Target, regulatory protein zeste from Myrmicinae (possibly one domain of it): MQRQKNFSDAEKKSLINLIFLQRDVIENKESDRLIMVKKDKAWADITAQYNVNATIPRSEKSLRNCWDNMKKAARKYCAAIKRESYKTGINFFKNMMKYYRYAHQR

Starting binder, a nanobody of 117 residues: DVQLVESGGGVVQPGGSLRLSCVASGYTVSDGVNGWYRQAPGKEREKVAHIGSLGITYYADSAKGRFTISRDESKNTVYLQMNSLRPEDTAAYYCRANPYDDYGQYWGQGTLVTVSS

This is the structural model for those sequences.
């Protein structure tokens, strides 16, 4: 839907802060069923919290798609700078915050 | 290495105001997500507010319109301004820090807020 395509910078920043707080679950690379169940619960919680303060309510599907697009954009940026340490997840979120802090200021 | 020290709690009448402070060391408050949580006796700890690295805030429904989270980078301090206090705001309040550059989450020892007549 059109709302999924038009996330503002403020909305993206709100979302990444919520995801960051649950990054150990959301960005766990394991694919076993227990981890997938934990991810689903974390997304439900993120969606609920996001919508508490949102001016435009968003579905979980919209938020997950927005996150996938944000990761795609940040990975292009990180690849251009060839950051070896960003493989660790800690550096991934640091680079995500750097990307959305500096790249979107223009 | 990261230490958080809360202050500013106390006893206040309903409708009153308090400002809680959380002074950080070993961590720059702009380089992570900072939050305030509270725990009333017999209840689970709950998030009250957080502030991200770009100044984007979150407030629980119970805090919206009454509480304001902020930070002062020059003093490396995070604040919670609490206005229009109610008896149900009575709790121990905890500062939390989640630095972007590690997996740690760090808590202060807490400051007590009592709202009673």
């Amino acid at each position: 839907m059109q709302r999924q395509k038009n996330f503002s910078d403020a909305e993206k920043k709100s979302l990444i802060n919520l995801i960051f707080l649950q990054r150990d679950v959301i960005e766990n690379k394991e694919s076993d069923r227990l981890i997938m169940v934990k991810k689903d619960k974390a997304w439900a919680d993120i969606t609920a919290q996001y919508n508490v303060n949102a001016t435009i309510p968003r579905s979980e599907k919209s938020l997950r798609n927005c996150w996938d697009n944000m990761k795609k954009a940040a990975r292009k940026y990180c690849a251009a700078i060839k950051r070896e340490s960003y493989k660790t997840g800690i550096n991934f979120f640091k680079n995500m915050m750097k990307y959305y802090r500096y790249a979107h200021q223009r | 290495d990261v230490q958080l020290v809360e202050s500013g709690g106390g006893v206040v009448q309903p409708g009153g105001s308090l400002r809680l402070s959380c002074v950080a060391s070993g961590y720059t408050v702009s380089d992570g997500v900072n939050g305030w949580y509270r725990q009333a006796p017999g209840k689970e700890r709950e998030k009250v507010a957080h502030i991200g690295s770009l100044g984007i805030t979150y407030y629980a429904d119970s805090a919206k319109g009454r509480f304001t989270i902020s930070r002062d980078e020059s003093k490396n301090t995070v604040y919670l301004q609490m206005n229009s206090l109610r008896p149900e705001d009575t709790a121990a309040y905890y500062c939390r820090a989640n630095p972007y550059d590690d997996y740690g989450q760090y808590w202060g020892q807490g400051t007590l807020v009592t709202v009673s007549s």

The site was mostly helical, including the target's Lys13 to Arg23, Gln49 to Asn53 and Ile90 to Tyr100. Residues are numbered sequentially along each chain, without antibody numbering. All structures and outcomes here were computed, and none was measured. Each design was compared with the reference, the best design so far. Initially this was the starting nanobody, which had no reliable pose on the target and hence no assignable contacts.

The first design, V33I+G52R+I56V+Y103M, altered all three binding loops: position 33 in CDR1, 52 and 56 in CDR2, and 103 in CDR3. Predicted binding was weaker. The pose remained uncertain, so no contact explained the result.

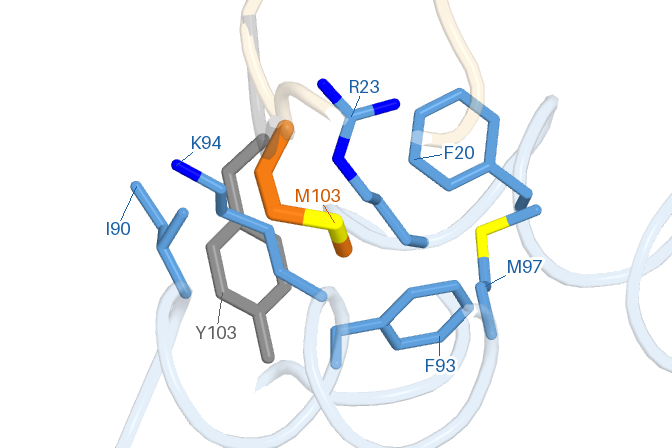
Y103M near target Phe20, Ile90 and Met97, with the old binder overlaid on the new pose; in close-ups the old side chain is gray, the new one orange and target residues blue. These views use one predicted model apiece and draw its polar contacts as dashes; the discussion ignores those that don't recur across predictions.

V33S+I56N+Y59S+Y100V made two aliphatic residues polar and replaced tyrosines in CDR2 and CDR3 with smaller residues. The set was predicted to be harmful. It reduced the hydrophobic surface available for burial, but without a dependable pose that could not be established as the cause.

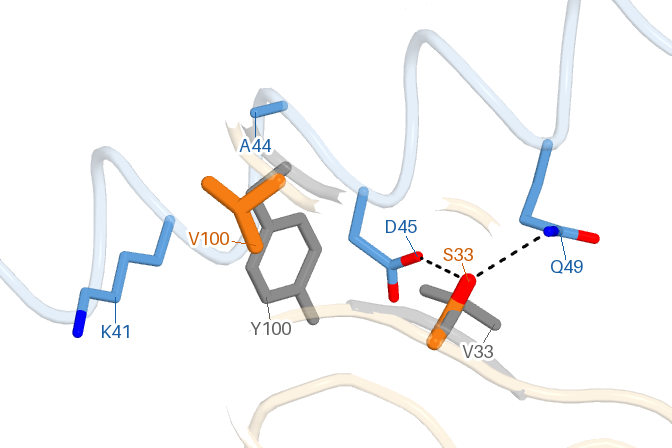
Y100V and V33S with target Lys41, Ala44, Asp45 and Gln49, the old binder overlaid on the new pose.

V33F+Y103G added an aromatic ring to CDR1 and removed one from CDR3. The model predicted weaker binding and again could not place the nanobody with confidence.

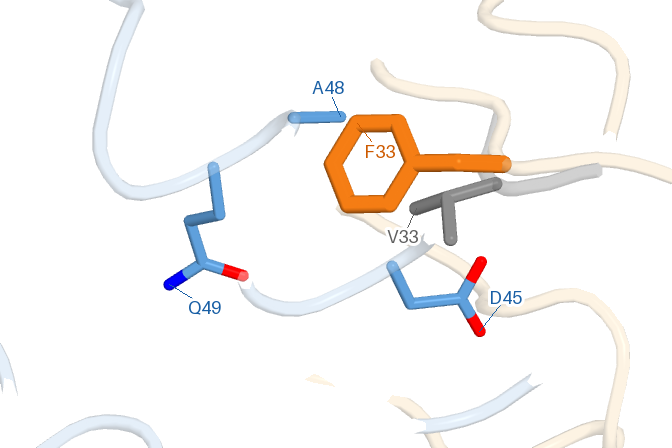
V33F with target Asp45, Ala48 and Gln49, the old binder overlaid on the new pose.

Y58V+P99I put branched aliphatic side chains in place of a CDR2 tyrosine and a CDR3 proline. This pair was predicted to be harmful, with no settled interface to show why.

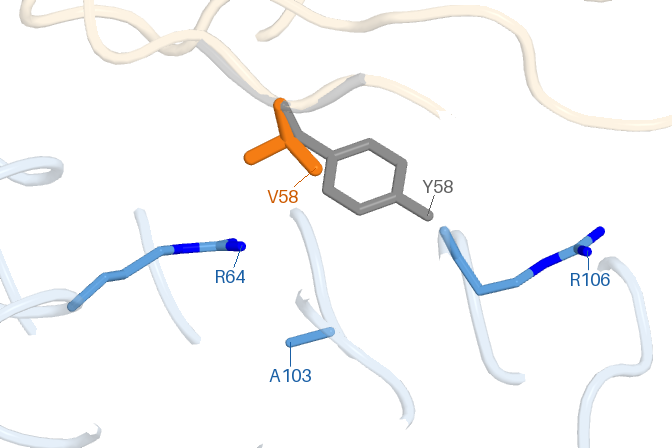
Y58V with target Arg64, Ala103 and Arg106, the old binder overlaid on the new pose.

P99L alone exchanged the proline for leucine. Predicted binding weakened. Losing proline's backbone restraint may have loosened CDR3, though the uncertain pose left this a conjecture.

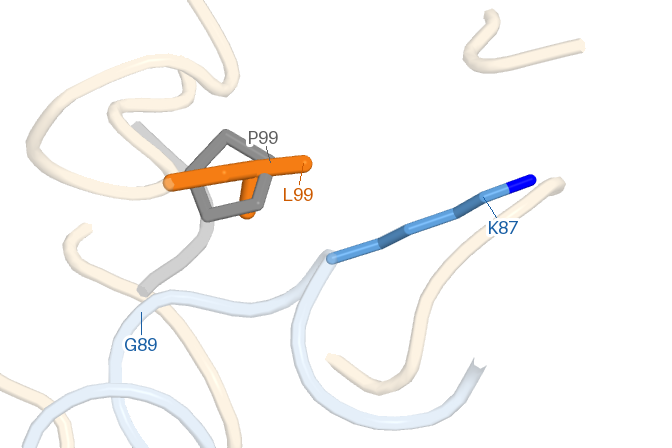
P99L with target Lys87 and Gly89, the old binder overlaid on the new pose.

V33Y+I56L+Y58N+P99W brought large aromatics into CDR1 and CDR3 while changing two CDR2 side chains. Together the swaps were predicted to be harmful, and the added bulk yielded no credible pose.

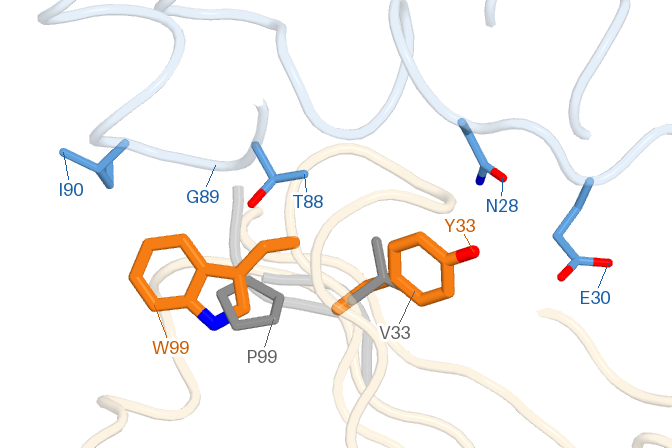
V33Y and P99W with target Asn28, Glu30, Thr88, Gly89 and Ile90, the old binder overlaid on the new pose.

N98L replaced a polar amide in CDR3 with a hydrocarbon side chain of similar size. Weaker binding was predicted, and the leucine had no trustworthy contacts to interpret.

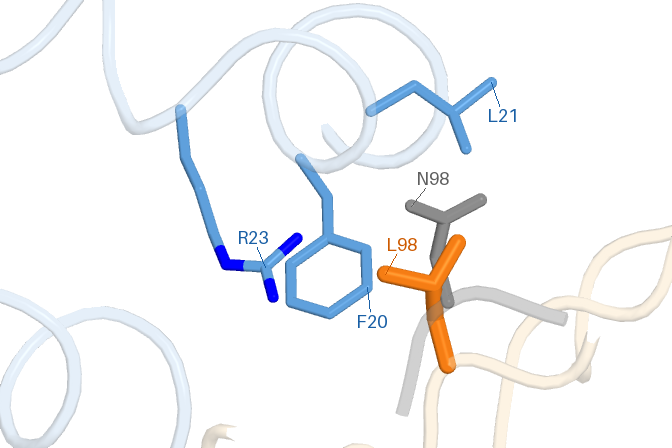
N98L with target Phe20, Leu21 and Arg23.

G52Q+Y59S gave the CDR2 glycine a polar side chain and cut Tyr59 down to serine. The combination was predicted to be harmful. How the loop met the target was still unresolved.

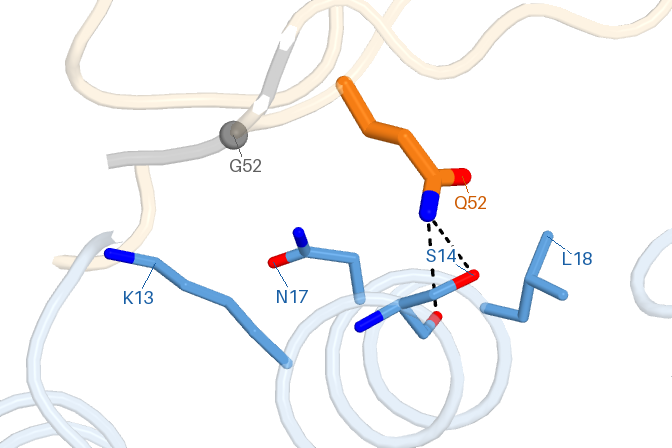
G52Q with target Lys13, Ser14, Asn17 and Leu18.

G52D+S53R+I56L+Y58L reworked CDR2 with two opposite charges and two leucines. Predicted binding fell below that of the reference, and no convincing pose emerged.

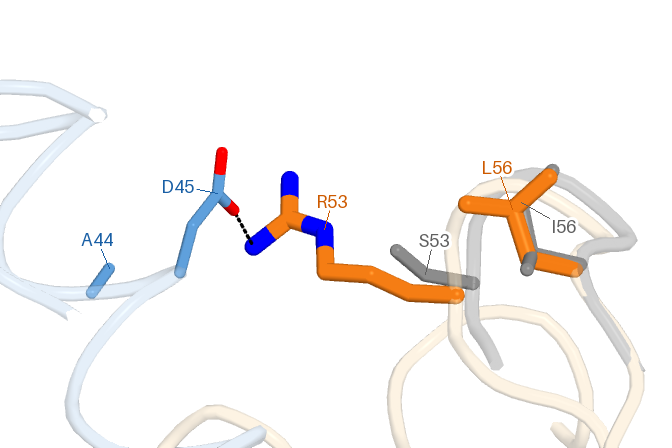
S53R and I56L with target Ala44 and Asp45, the old binder overlaid on the new pose.

I56T+P99L+D101S+Y103F made position 56 more polar and removed a proline, a negative charge and a phenolic hydroxyl from CDR3. These swaps were predicted to be harmful as a group, for reasons the doubtful structure could not reveal.

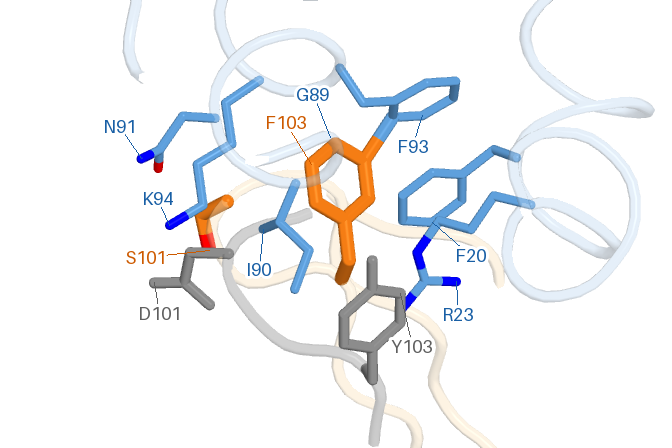
Y103F and D101S with target Phe20, Arg23, Ile90, Phe93 and Lys94.

P99L+D101S used just two of those CDR3 swaps. Binding was again predicted to be weaker, without a secure pose. Every design so far that replaced Pro99 had fared poorly, although comparisons between poorly placed binders carried little weight.

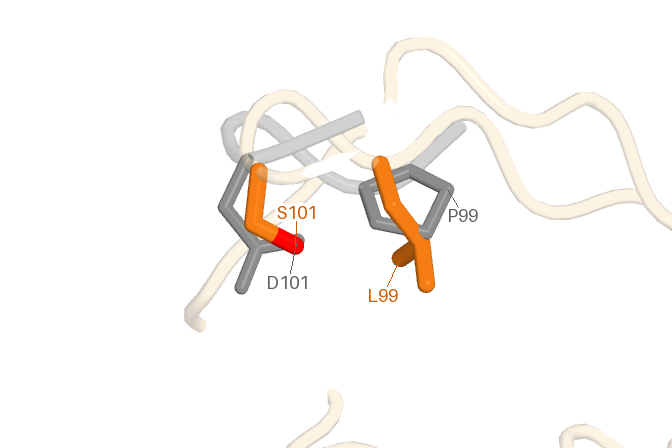
P99L and D101S, with the old binder overlaid on the new pose and no target residue near enough to draw.

S53N+Y59E introduced an amide and a negative charge into CDR2. The prediction marked the pair as harmful and offered no reliable contacts. The starting nanobody remained the reference.

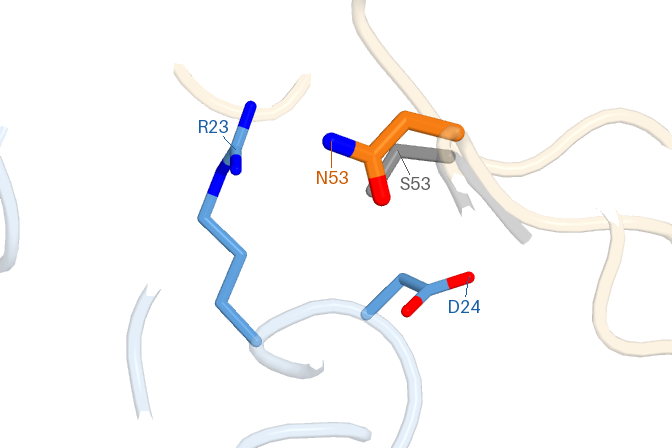
S53N with target Arg23 and Asp24, the old binder overlaid on the new pose.

L54W+Y103H enlarged a CDR2 leucine to tryptophan and exchanged a CDR3 tyrosine for histidine; neither old residue had a defined partner. Predicted binding was far stronger, and this design became the reference. The nanobody now had a confident pose. Its Trp54 packed against the target's Lys13, Met97 and Tyr100, while its His103 hydrogen-bonded to Asp24 and rested against Ile90.

The broad indole ring plausibly served as an anchor, since it could cover a methionine, an aromatic ring and the hydrocarbon stem of a lysine at once. Histidine offered both a flat packing face and a polar edge. Neither swap was tried alone, so the credit belonged to the pair.

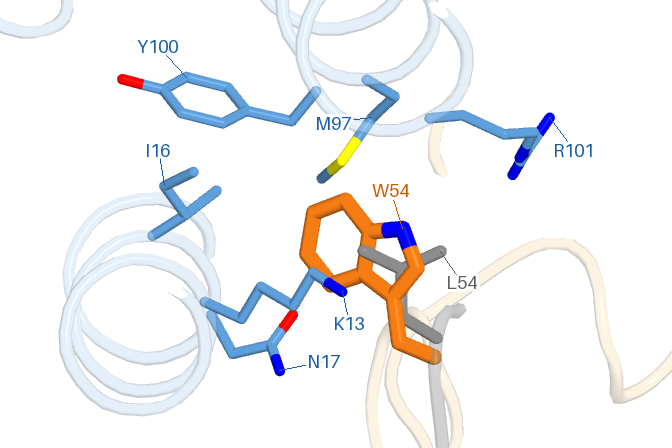
L54W with target Lys13, Ile16, Asn17, Met97, Tyr100 and Arg101.

S53H+I56D+T57A+D102G was built on that new reference. In CDR2, Ser53 had made a backbone hydrogen bond to the target's Asn17 and packed against Met97, Ile56 had lain against Lys13 and Ser14, and Thr57 had only grazed the target's Asn53. In CDR3, Asp102 had bonded through its backbone to Arg23. The set was predicted to be helpful, and all four swaps were carried forward.

Asp56 now hydrogen-bonded to Asn17, which also gained a hydrogen bond from the binder's Tyr100 and packing from its Val33. His53 merely brushed Asn17 and Arg101, and Ala57 kept the faint contact with Asn53. Gly102 preserved the backbone bond to Arg23, which needed no side chain. The better-partnered amide of Asn17 may have outweighed the losses, including the bond from His103 to Asp24, but no swap was isolated.

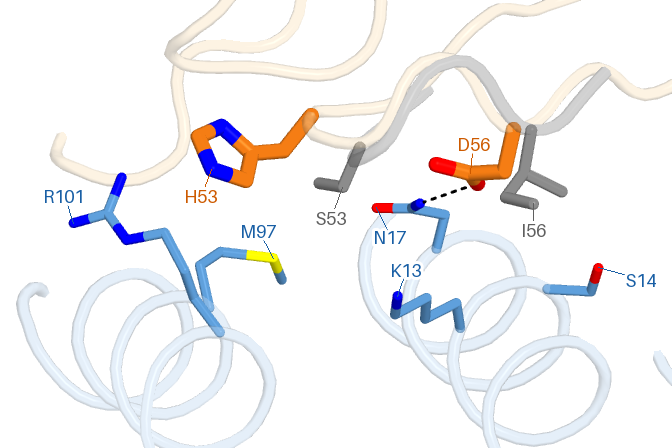
I56D and S53H with target Lys13, Ser14, Asn17, Met97 and Arg101.

Y58I replaced the CDR2 tyrosine that had packed against the target's Gln49. Predicted binding grew stronger, and the swap joined the reference. Ile58 packed against Leu18 and Asn53 instead. The binder's framework also gained contacts, with Lys47 against Gln49 and both Asp61 and Lys64 against Val52. The compact, nonpolar side chain probably suited Leu18, and removing the ring may have let the framework settle closer to the target.

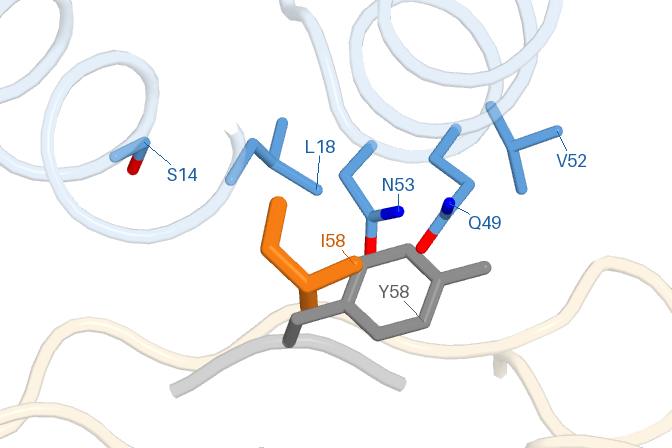
Y58I with target Ser14, Leu18, Gln49, Val52 and Asn53.

I58H put a polar ring in place of the isoleucine lying against Leu18 and Asn53. It was predicted to be harmful, so Ile58 stayed. His58 itself was well connected: it packed against the target's Leu18, Gln49 and Asn53 and hydrogen-bonded to Asn53 and the backbone of Gln49. However, the binder's Lys47 lost its packing on Gln49, and Lys64 its packing on Val52. Like tyrosine, histidine reached Gln49 and may have kept the framework from seating there. Its new hydrogen bonds might also have done little more than repay the cost of shedding water.

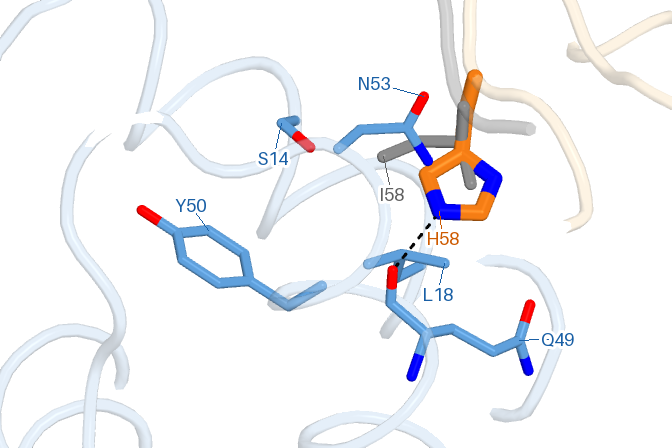
I58H with target Ser14, Leu18, Gln49, Tyr50 and Asn53.

V33A+Y59F shortened the CDR1 valine that had packed against the target's Asn17, Phe20 and Leu21, and removed the hydroxyl from Tyr59, whose backbone had bonded to Asn53. Predicted binding was far weaker, and the reference was retained. The pose was no longer reliable. Because phenylalanine could make the same backbone bond, lost hydrophobic packing at position 33 seemed the likelier cause, although a role for the hydroxyl could not be excluded. The earlier swaps at both positions, made in combinations and without a defined pose, could not settle the question.

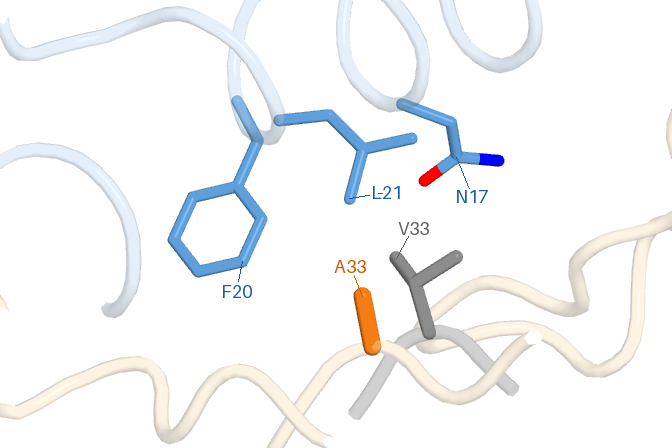
V33A with target Asn17, Phe20 and Leu21.

The best design overall was therefore S53H+L54W+I56D+T57A+Y58I+D102G+Y103H, with a confident modelled interface and far stronger predicted binding than the starting nanobody.

Its sequence: DVQLVESGGGVVQPGGSLRLSCVASGYTVSDGVNGWYRQAPGKEREKVAHIGHWGDAIYADSAKGRFTISRDESKNTVYLQMNSLRPEDTAAYYCRANPYDGHGQYWGQGTLVTVSS

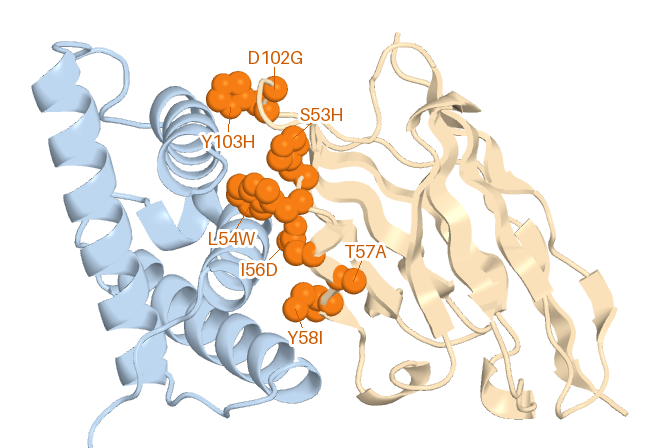
The whole final complex, with the target pale blue, the binder pale orange and side chains that differ from the start as orange spheres.

For this target, the predictions favored hydrophobic packing arranged around a well-partnered Asn17. In the best design, a large aromatic at binder position 54 covered the target's Lys13, Ile16, Met97 and Tyr100, with His53 also against Met97. The target's Phe20 and Leu21 were covered by Val33 and Asn98, with the binder's His50 adding contact to Leu18 and Leu21. Asp56 and the binder's Tyr100 supplied hydrogen bonds to Asn17. Position 58 did best with a compact aliphatic side chain against Leu18, accompanied by framework contacts from Lys47, Asp61 and Lys64 to the target's Gln49 and Val52. At the edges, the backbones of binder residues 59 and 102 bonded to Asn53 and Arg23, while Asp101 lay against Lys94 and His103 against Ile90.

The predictions disfavored tyrosine or histidine at position 58, even when the ring brought extra hydrogen bonds, and strongly disfavored shrinking Val33 while removing the hydroxyl of Tyr59. More tentatively, they favored leaving Pro99 in place.